The target is a cAMP-binding domain from Marinilabiliales, belonging to CRP or to a regulatory subunit of cAMP-dependent protein kinases.

Target sequence: MEDFSVLFSYFEKIGNRKLTDTEKAEIVSVFRKETFNKKQRIFNAGDENTRHYYIEKGLLRMYIIDQSGKEFNLLFGKERQWLGDLGTPATTSYYLEAVEKTTVFSISESAFAAIMSKYTELSSNIRRSYIFLQKRFVAILSKTAEENYEELLNNDPDLVQRLPQYHISSYLGVTPVFLSKIIAKKARKRD

Starting nanobody, numbered sequentially: QVQLVESGGGLAQAGGSLRLSCAASGRTSDNTLMAWFRQPPGKEREFVAAGFWSIGLTYYADSVKGRFTISRDNAKNTVYLQMNSLKPEDTAVYYCAALSLFGTSDEERLVYWGQGTQVTVSS

Modelled complex:
Amino acid sequence: MEDFSVLFSYFEKIGNRKLTDTEKAEIVSVFRKETFNKKQRIFNAGDENTRHYYIEKGLLRMYIIDQSGKEFNLLFGKERQWLGDLGTPATTSYYLEAVEKTTVFSISESAFAAIMSKYTELSSNIRRSYIFLQKRFVAILSKTAEENYEELLNNDPDLVQRLPQYHISSYLGVTPVFLSKIIAKKARKRD
Amino acid sequence: QVQLVESGGGLAQAGGSLRLSCAASGRTSDNTLMAWFRQPPGKEREFVAAGFWSIGLTYYADSVKGRFTISRDNAKNTVYLQMNSLKPEDTAVYYCAALSLFGTSDEERLVYWGQGTQVTVSS
Repeated sequence: MEDFSVLFSYFEKIGNRKLTDTEKAEIVSVFRKETFNKKQRIFNAGDENTRHYYIEKGLLRMYIIDQSGKEFNLLFGKERQWLGDLGTPATTSYYLEAVEKTTVFSISESAFAAIMSKYTELSSNIRRSYIFLQKRFVAILSKTAEENYEELLNNDPDLVQRLPQYHISSYLGVTPVFLSKIIAKKARKRD
Repeated sequence: QVQLVESGGGLAQAGGSLRLSCAASGRTSDNTLMAWFRQPPGKEREFVAAGFWSIGLTYYADSVKGRFTISRDNAKNTVYLQMNSLKPEDTAVYYCAALSLFGTSDEERLVYWGQGTQVTVSS
């Protein structure tokens, strides 16, 4: 039997109430528990009707690729976070990939819309992720890469520890060599 | 490489409106983040507005929310800043910026800047 307790706890927290057995059965009927291996691609740009993902354990990245194959990491998702194409288009412009072995609860776009209509607090929770993305773009435009790295390290040191440096450099929009210089400079200052 | 040219600056009265244009030449895409910054007299450059249209994102500094609107005309490769309800505090040189998320070499700049356009708002 698949364990949905993490997902039930999430819905109970946002609704501030216990779920009935009927509601639990409804949730189990529309969500799929899935496991992705490290580096497994979950969806690709051009895919239709991509799903939304609530992360039980692990780490996902959502990114875009240019014509030369260079990647830019837009968002990361880890435990108890949602990730997916929140713009809800028929086709996605993004890639979604597991950075480490990851277990999720996935839901179709149509079932997601129905669930959001029933659990209106879910809609507010998703909007907070959108606001975070806005703040991220402003920071990239207005701050140095060193300042952006410092903020990432201060705000989410777990994420920095779990990610390979080339994913961090792609997230900051700098080369791995440049990121190495930032890290070395900060190590000297701590001495 | 991207080159940016701002236009549409000038004199306005408090409460008036101006529309700034930023024409981009060279390669841009929906994956290019476009922004407006301004430098008031004797002050450091500050953020005004940004757009990243591939994901439908726009964002504004608190000081301009509800008064300024950023928009894009993809056919003309041009970004606009509609400035309404202008205040003397909005007096500044306005700069367009583009963030190229994808360099073609290790030396590609992440941010390209225009030369700026003067906006003066009299009280």

All structures and binding outcomes here are computed predictions, not assay results.

## Mutant 1: L57Y+T104V

Relative to the starting design, the first reference, L57Y+T104V makes the predicted interaction neither stronger nor weaker. In CDR2, Leu57 has no stable contact, whereas Tyr57 lies against the target's Tyr130, Leu133 and Phe137. In CDR3, Val104, like the threonine before it, only grazes the target. The added contacts bring no evident gain, and neither replacement is kept.

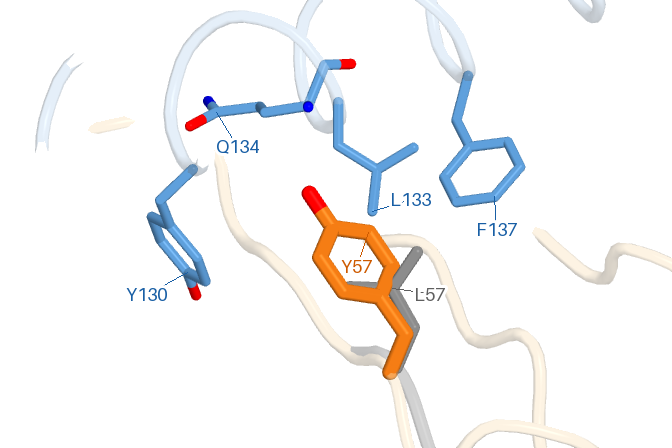
L57Y near the target's Tyr130, Leu133 and Phe137, with the old side chain gray, the new one orange and target residues blue. Each close-up shows one of several predicted models, with close polar atoms joined by dashes; the description keeps to bonds found in a majority of the models.

## Mutant 2: L99V+F102K

L99V+F102K is expected to weaken binding. In the reference's CDR3, Leu99 rests on the target's Ile140 and Leu141, while Phe102 covers Ile64, Asp66 and Lys70 through Phe72. The mutant cannot be placed reliably, so lost hydrophobic contact is only a possible cause. The reference stands.

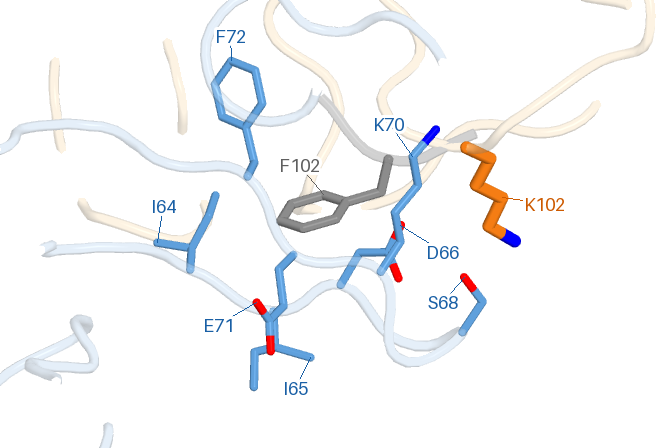
F102K with the target's Ile64, Asp66, Lys70 and Phe72.

## Mutant 3: D106L

Predicted affinity following D106L turns out lower. Asp106 in CDR3 only brushes the target's Thr175, and the mutant has no dependable pose. So faint a contact does not explain the loss. Aspartate stays.

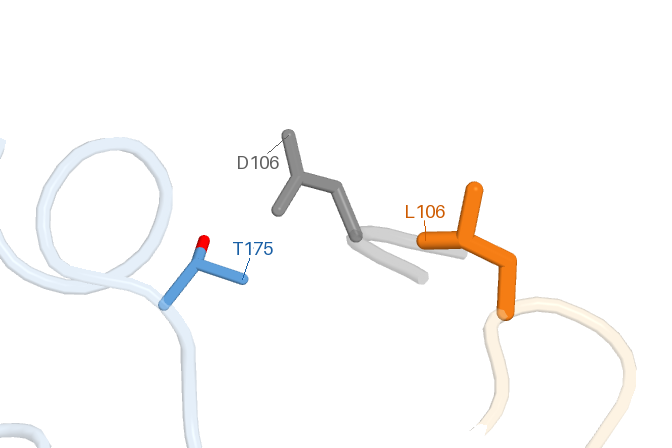
D106L beside the target's Thr175.

## Mutant 4: F102D

Compared with the reference, F102D leaves the modelled interaction about as strong. The ring's broad contact gives way to a negative charge near the target's likewise negative Asp66, and the binder's Leu99 loses touch with Leu141. The contacts do not explain why this is tolerated. Phe102 is retained.

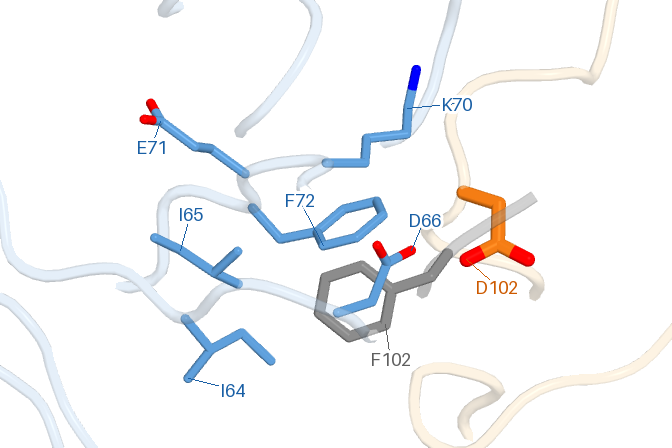
F102D with the target's Ile64, Asp66, Lys70 and Phe72.

## Mutant 5: L57S+Y59F

L57S+Y59F is expected to improve binding. Ser57 hydrogen-bonds to the target's Tyr94, where leucine had no steady partner. Nearby in CDR2, Tyr59 lay against the target's Gln134, while Phe59, lacking the hydroxyl, meets the hydrophobic Leu133 and Phe137. The binder's Ile55 also reaches Ser93, and its Asp106 hydrogen-bonds to Thr175. Either replacement could be responsible, and both enter the reference.

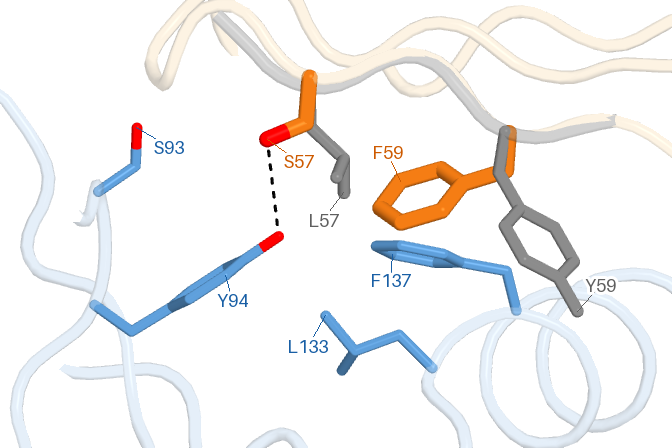
Y59F+L57S with the target's Tyr94, Leu133 and Phe137.

## Mutant 6: I55D+E107L

Computed affinity following I55D+E107L turns out far lower. Ile55 in CDR2 nestles against the target's Ile64, Ser93 and Tyr94, with a backbone hydrogen bond to Ser93; Glu107 in CDR3 merely skims Phe178. No reliable pose emerges. Putting charge at a partly hydrophobic contact may be costly, but the two effects cannot be separated. Both are dropped.

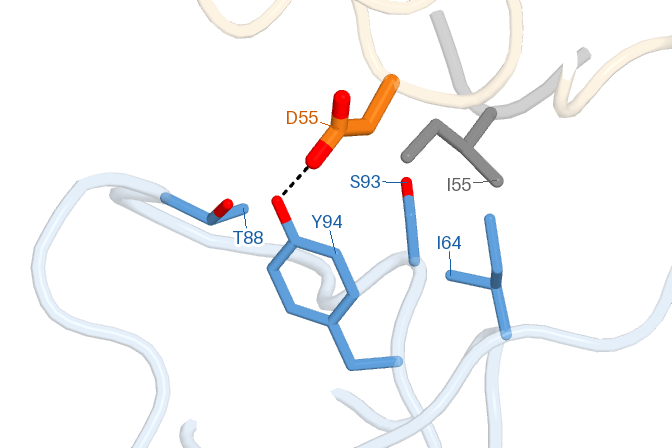
I55D with the target's Ile64, Ser93 and Tyr94.

## Mutant 7: N31D+L101F

Relative to the reference, N31D+L101F makes the predicted interaction much weaker. Asn31 in CDR1 lightly touches the target's Asp66, and Leu101 in CDR3 leans on Phe72. The mutant's pose is uncertain, leaving charge repulsion at 31 and crowding at 101 as conjectures. Neither is kept.

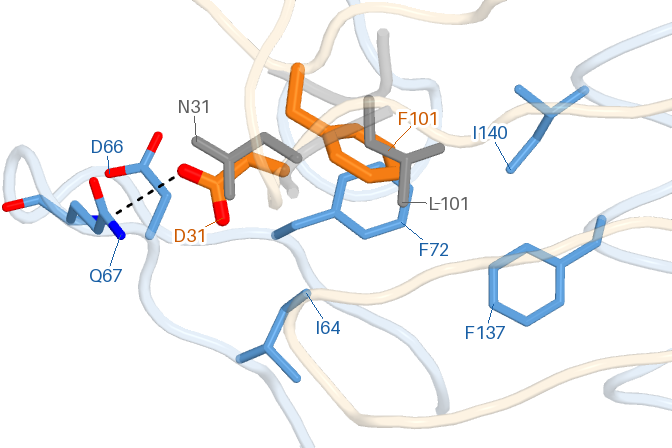
L101F+N31D with the target's Asp66, Phe72, Phe137 and Ile140.

## Mutant 8: S57F

S57F is expected to improve binding greatly. It trades the hydrogen bond to the target's Tyr94 for contact with Tyr130, Leu133 and Phe137, a hydrophobic helix face that plausibly suits a large nonpolar ring. The binder's Leu101 also reaches Phe137, and the backbones of Ser105 and Asp106 bond to Thr175 and Lys181, although the Ile55–Ser93 bond and Val111–Leu141 contact lapse.

This becomes the reference. Tyr57 reached the same patch without benefit, perhaps because of its hydroxyl or the different residues at 59 and 104.

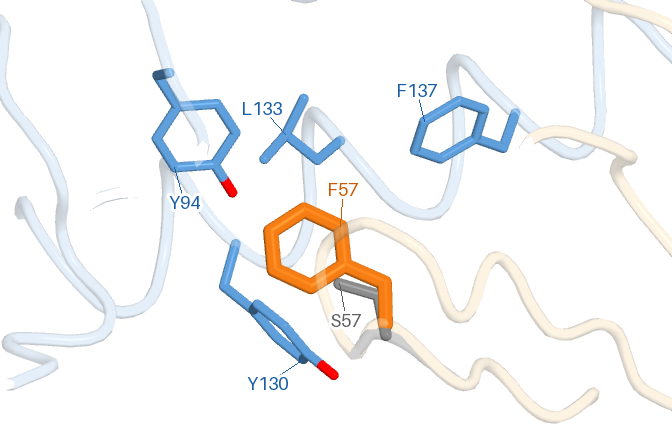
S57F with the target's Tyr94, Tyr130, Leu133 and Phe137.

## Mutant 9: F57L+T58I

Predicted affinity following F57L+T58I turns out essentially unchanged. Leu57 keeps only Phe137 of the ring's target partners, and the backbone hydrogen bond from the binder's position 58 to Tyr130 disappears. The binder's Phe59 picks up Leu133, which may compensate. The reference stands.

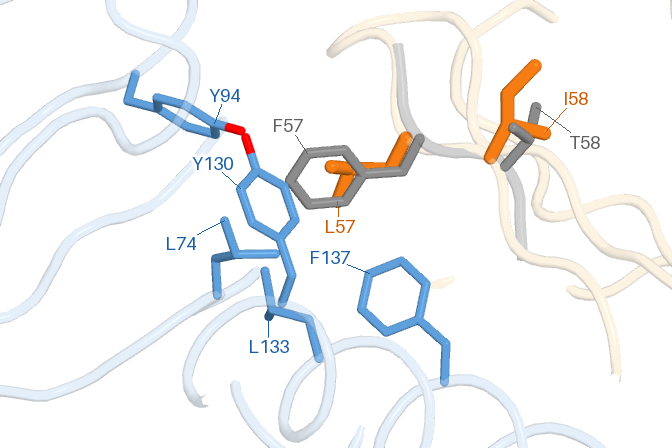
F57L+T58I with the target's Tyr130, Leu133 and Phe137.

## Mutant 10: F102V+G103Q

Against the reference, F102V+G103Q makes the modelled interaction neither stronger nor weaker. Val102 keeps only the target's Asp66 and Lys70, while Gln103 settles against Val174, which glycine just grazed. Smaller gains elsewhere accompany loss of the binder's Ser105 bond to Thr175. Again, the ring at 102 appears dispensable, but neither replacement is adopted.

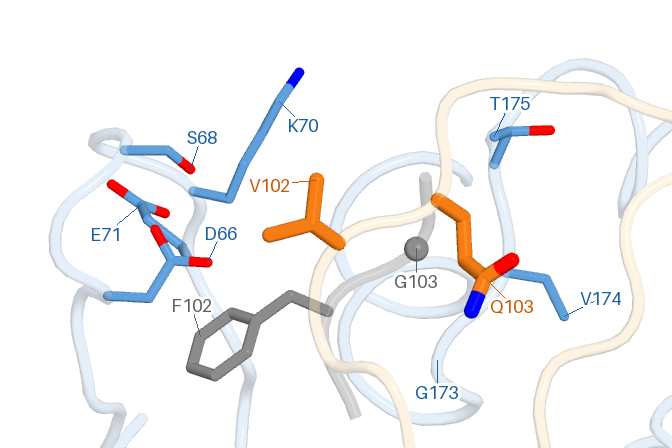
F102V+G103Q with the target's Asp66, Lys70 and Val174.

## Mutant 11: F57D+V111A

F57D+V111A is expected to weaken binding sharply. Asp57 hydrogen-bonds to the target's Tyr94 but gives up the helix face, and the binder's Leu101 loses Phe137 and Ile140. In CDR3, Ala111 sits against the target's Leu141, which valine only brushed. Lost hydrophobic coverage is the likelier cause, and the pair is discarded.

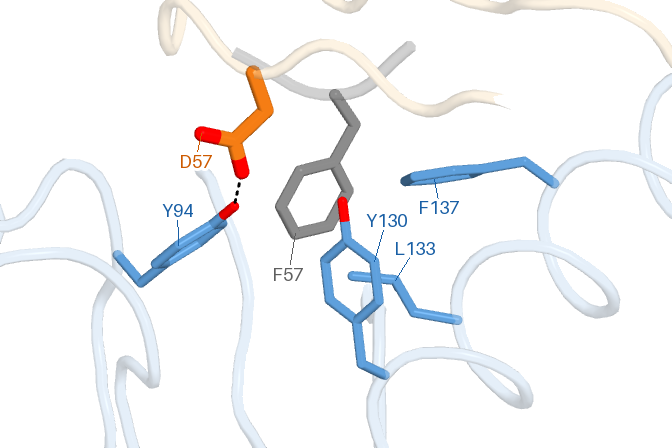
F57D with the target's Tyr94, Tyr130, Leu133 and Phe137.

## Mutant 12: F57N+T104V

Computed affinity following F57N+T104V turns out much lower. Asn57 leaves the helix face and hardly reaches the target's Tyr94, while position 104 remains marginal. The binder's Leu101 again loses Phe137 and Ile140. With no new charge involved, this points toward the missing ring, though Val104 may contribute. Neither is kept.

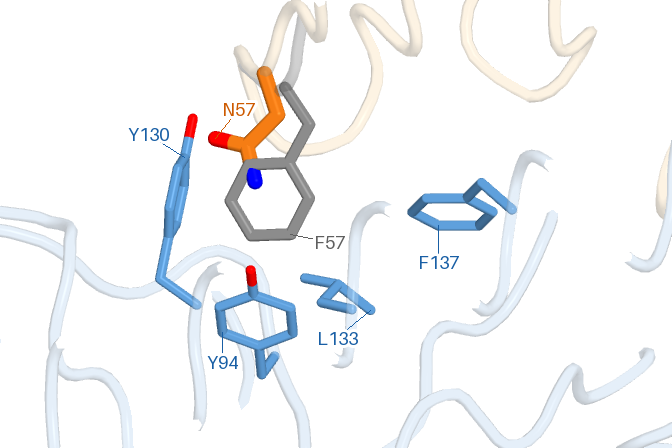
F57N with the target's Tyr94, Tyr130, Leu133 and Phe137.

## Mutant 13: L99R+E107F

Relative to the reference, L99R+E107F makes the predicted interaction stronger. Leu99 lay against the target's Ile140 and Leu141. Arg99 keeps the Ile140 contact and hydrogen-bonds to the backbones of Ile140, Leu172 and Gly173, as suits a long side chain tipped with donors. Phe107 forfeits glutamate's salt bridge to the target's Lys181 and finds no steady partner.

The binder's Val111 regains Leu141, while Ser105, Asp106 and Arg109 lose hydrogen bonds. Arginine seems the likelier source of the gain, but is not tested alone. Both enter the reference.

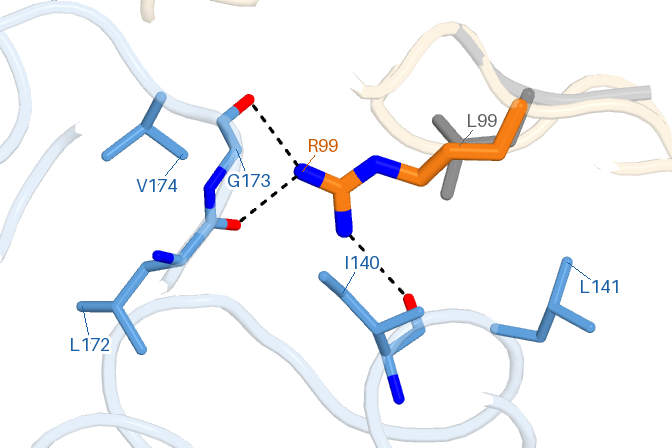
L99R with the target's Ile140, Leu172 and Gly173.

## Mutant 14: F57V+F59W

F57V+F59W is expected to weaken binding substantially. Val57 makes no lasting contact, while Trp59 meets the target's Gln134 and Phe137 just as Phe59 does. Valine is probably too short to reach the helix, although tryptophan's bulk could also matter. The reference stands.

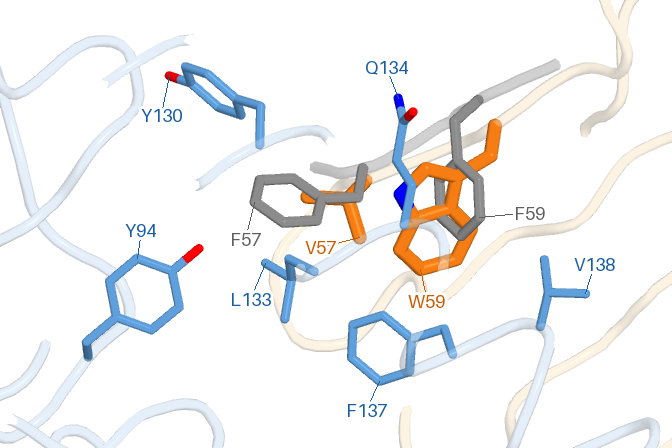
F59W+F57V with the target's Tyr130, Leu133, Gln134 and Phe137.

## Mutant 15: F52K+F57L

Predicted affinity following F52K+F57L turns out lower. In CDR2, Phe52 rests on the target's Ile64, which Lys52 scarcely touches, and Leu57 only skims the helix face. The binder's Phe59 gains Leu133 and Tyr60 gains a backbone bond to Gln134. Since Leu57 was tolerated earlier, Lys52 is suspect, though the surrounding sequence differs. Both are dropped.

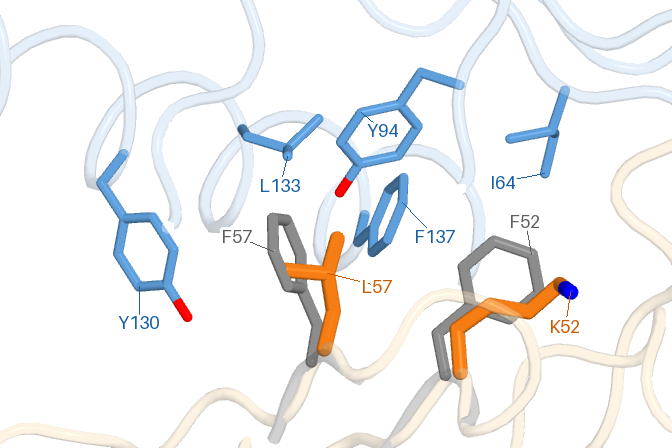
F57L+F52K with the target's Ile64, Tyr130, Leu133 and Phe137.

## Final design and target preferences

The best design is mutant 13, carrying L57F+Y59F+L99R+E107F. It has a confidently modelled interface and is predicted to bind far better than the start.

Final sequence: QVQLVESGGGLAQAGGSLRLSCAASGRTSDNTLMAWFRQPPGKEREFVAAGFWSIGFTFYADSVKGRFTISRDNAKNTVYLQMNSLKPEDTAVYYCAARSLFGTSDFERLVYWGQGTQVTVSS

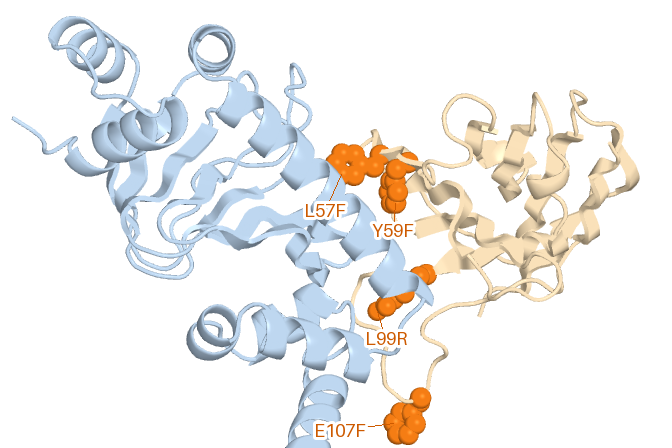
The final complex, with the target pale blue, the binder pale orange and side chains that differ from the start as orange spheres.

The predictions favor hydrophobic coverage of the target helix from Tyr130 to Leu141. Phenylalanine at binder position 57 has the clearest support, with leucine sometimes tolerated. Phe59 adjoins it, and the binder's Leu33, Phe37, Phe47 and Val111 continue the coverage. Nonpolar residues at 52 and 55 appear to suit the target's Ile64.

In CDR3, the favored design has Arg99 donating hydrogen bonds to the target backbone, Leu101 against Phe72 and Ile140, Thr104 bonding to Gly173 and Thr175, and Asp106 forming a salt bridge with Lys181. Position 102 tolerates aspartate or valine despite its many contacts, and Phe107 has no evident role.

The predictions argue against leucine at 106 and, on evidence from paired replacements, against small or polar residues in place of Phe57 and charge at 52 or 55. L99V+F102K and N31D+L101F are also best avoided.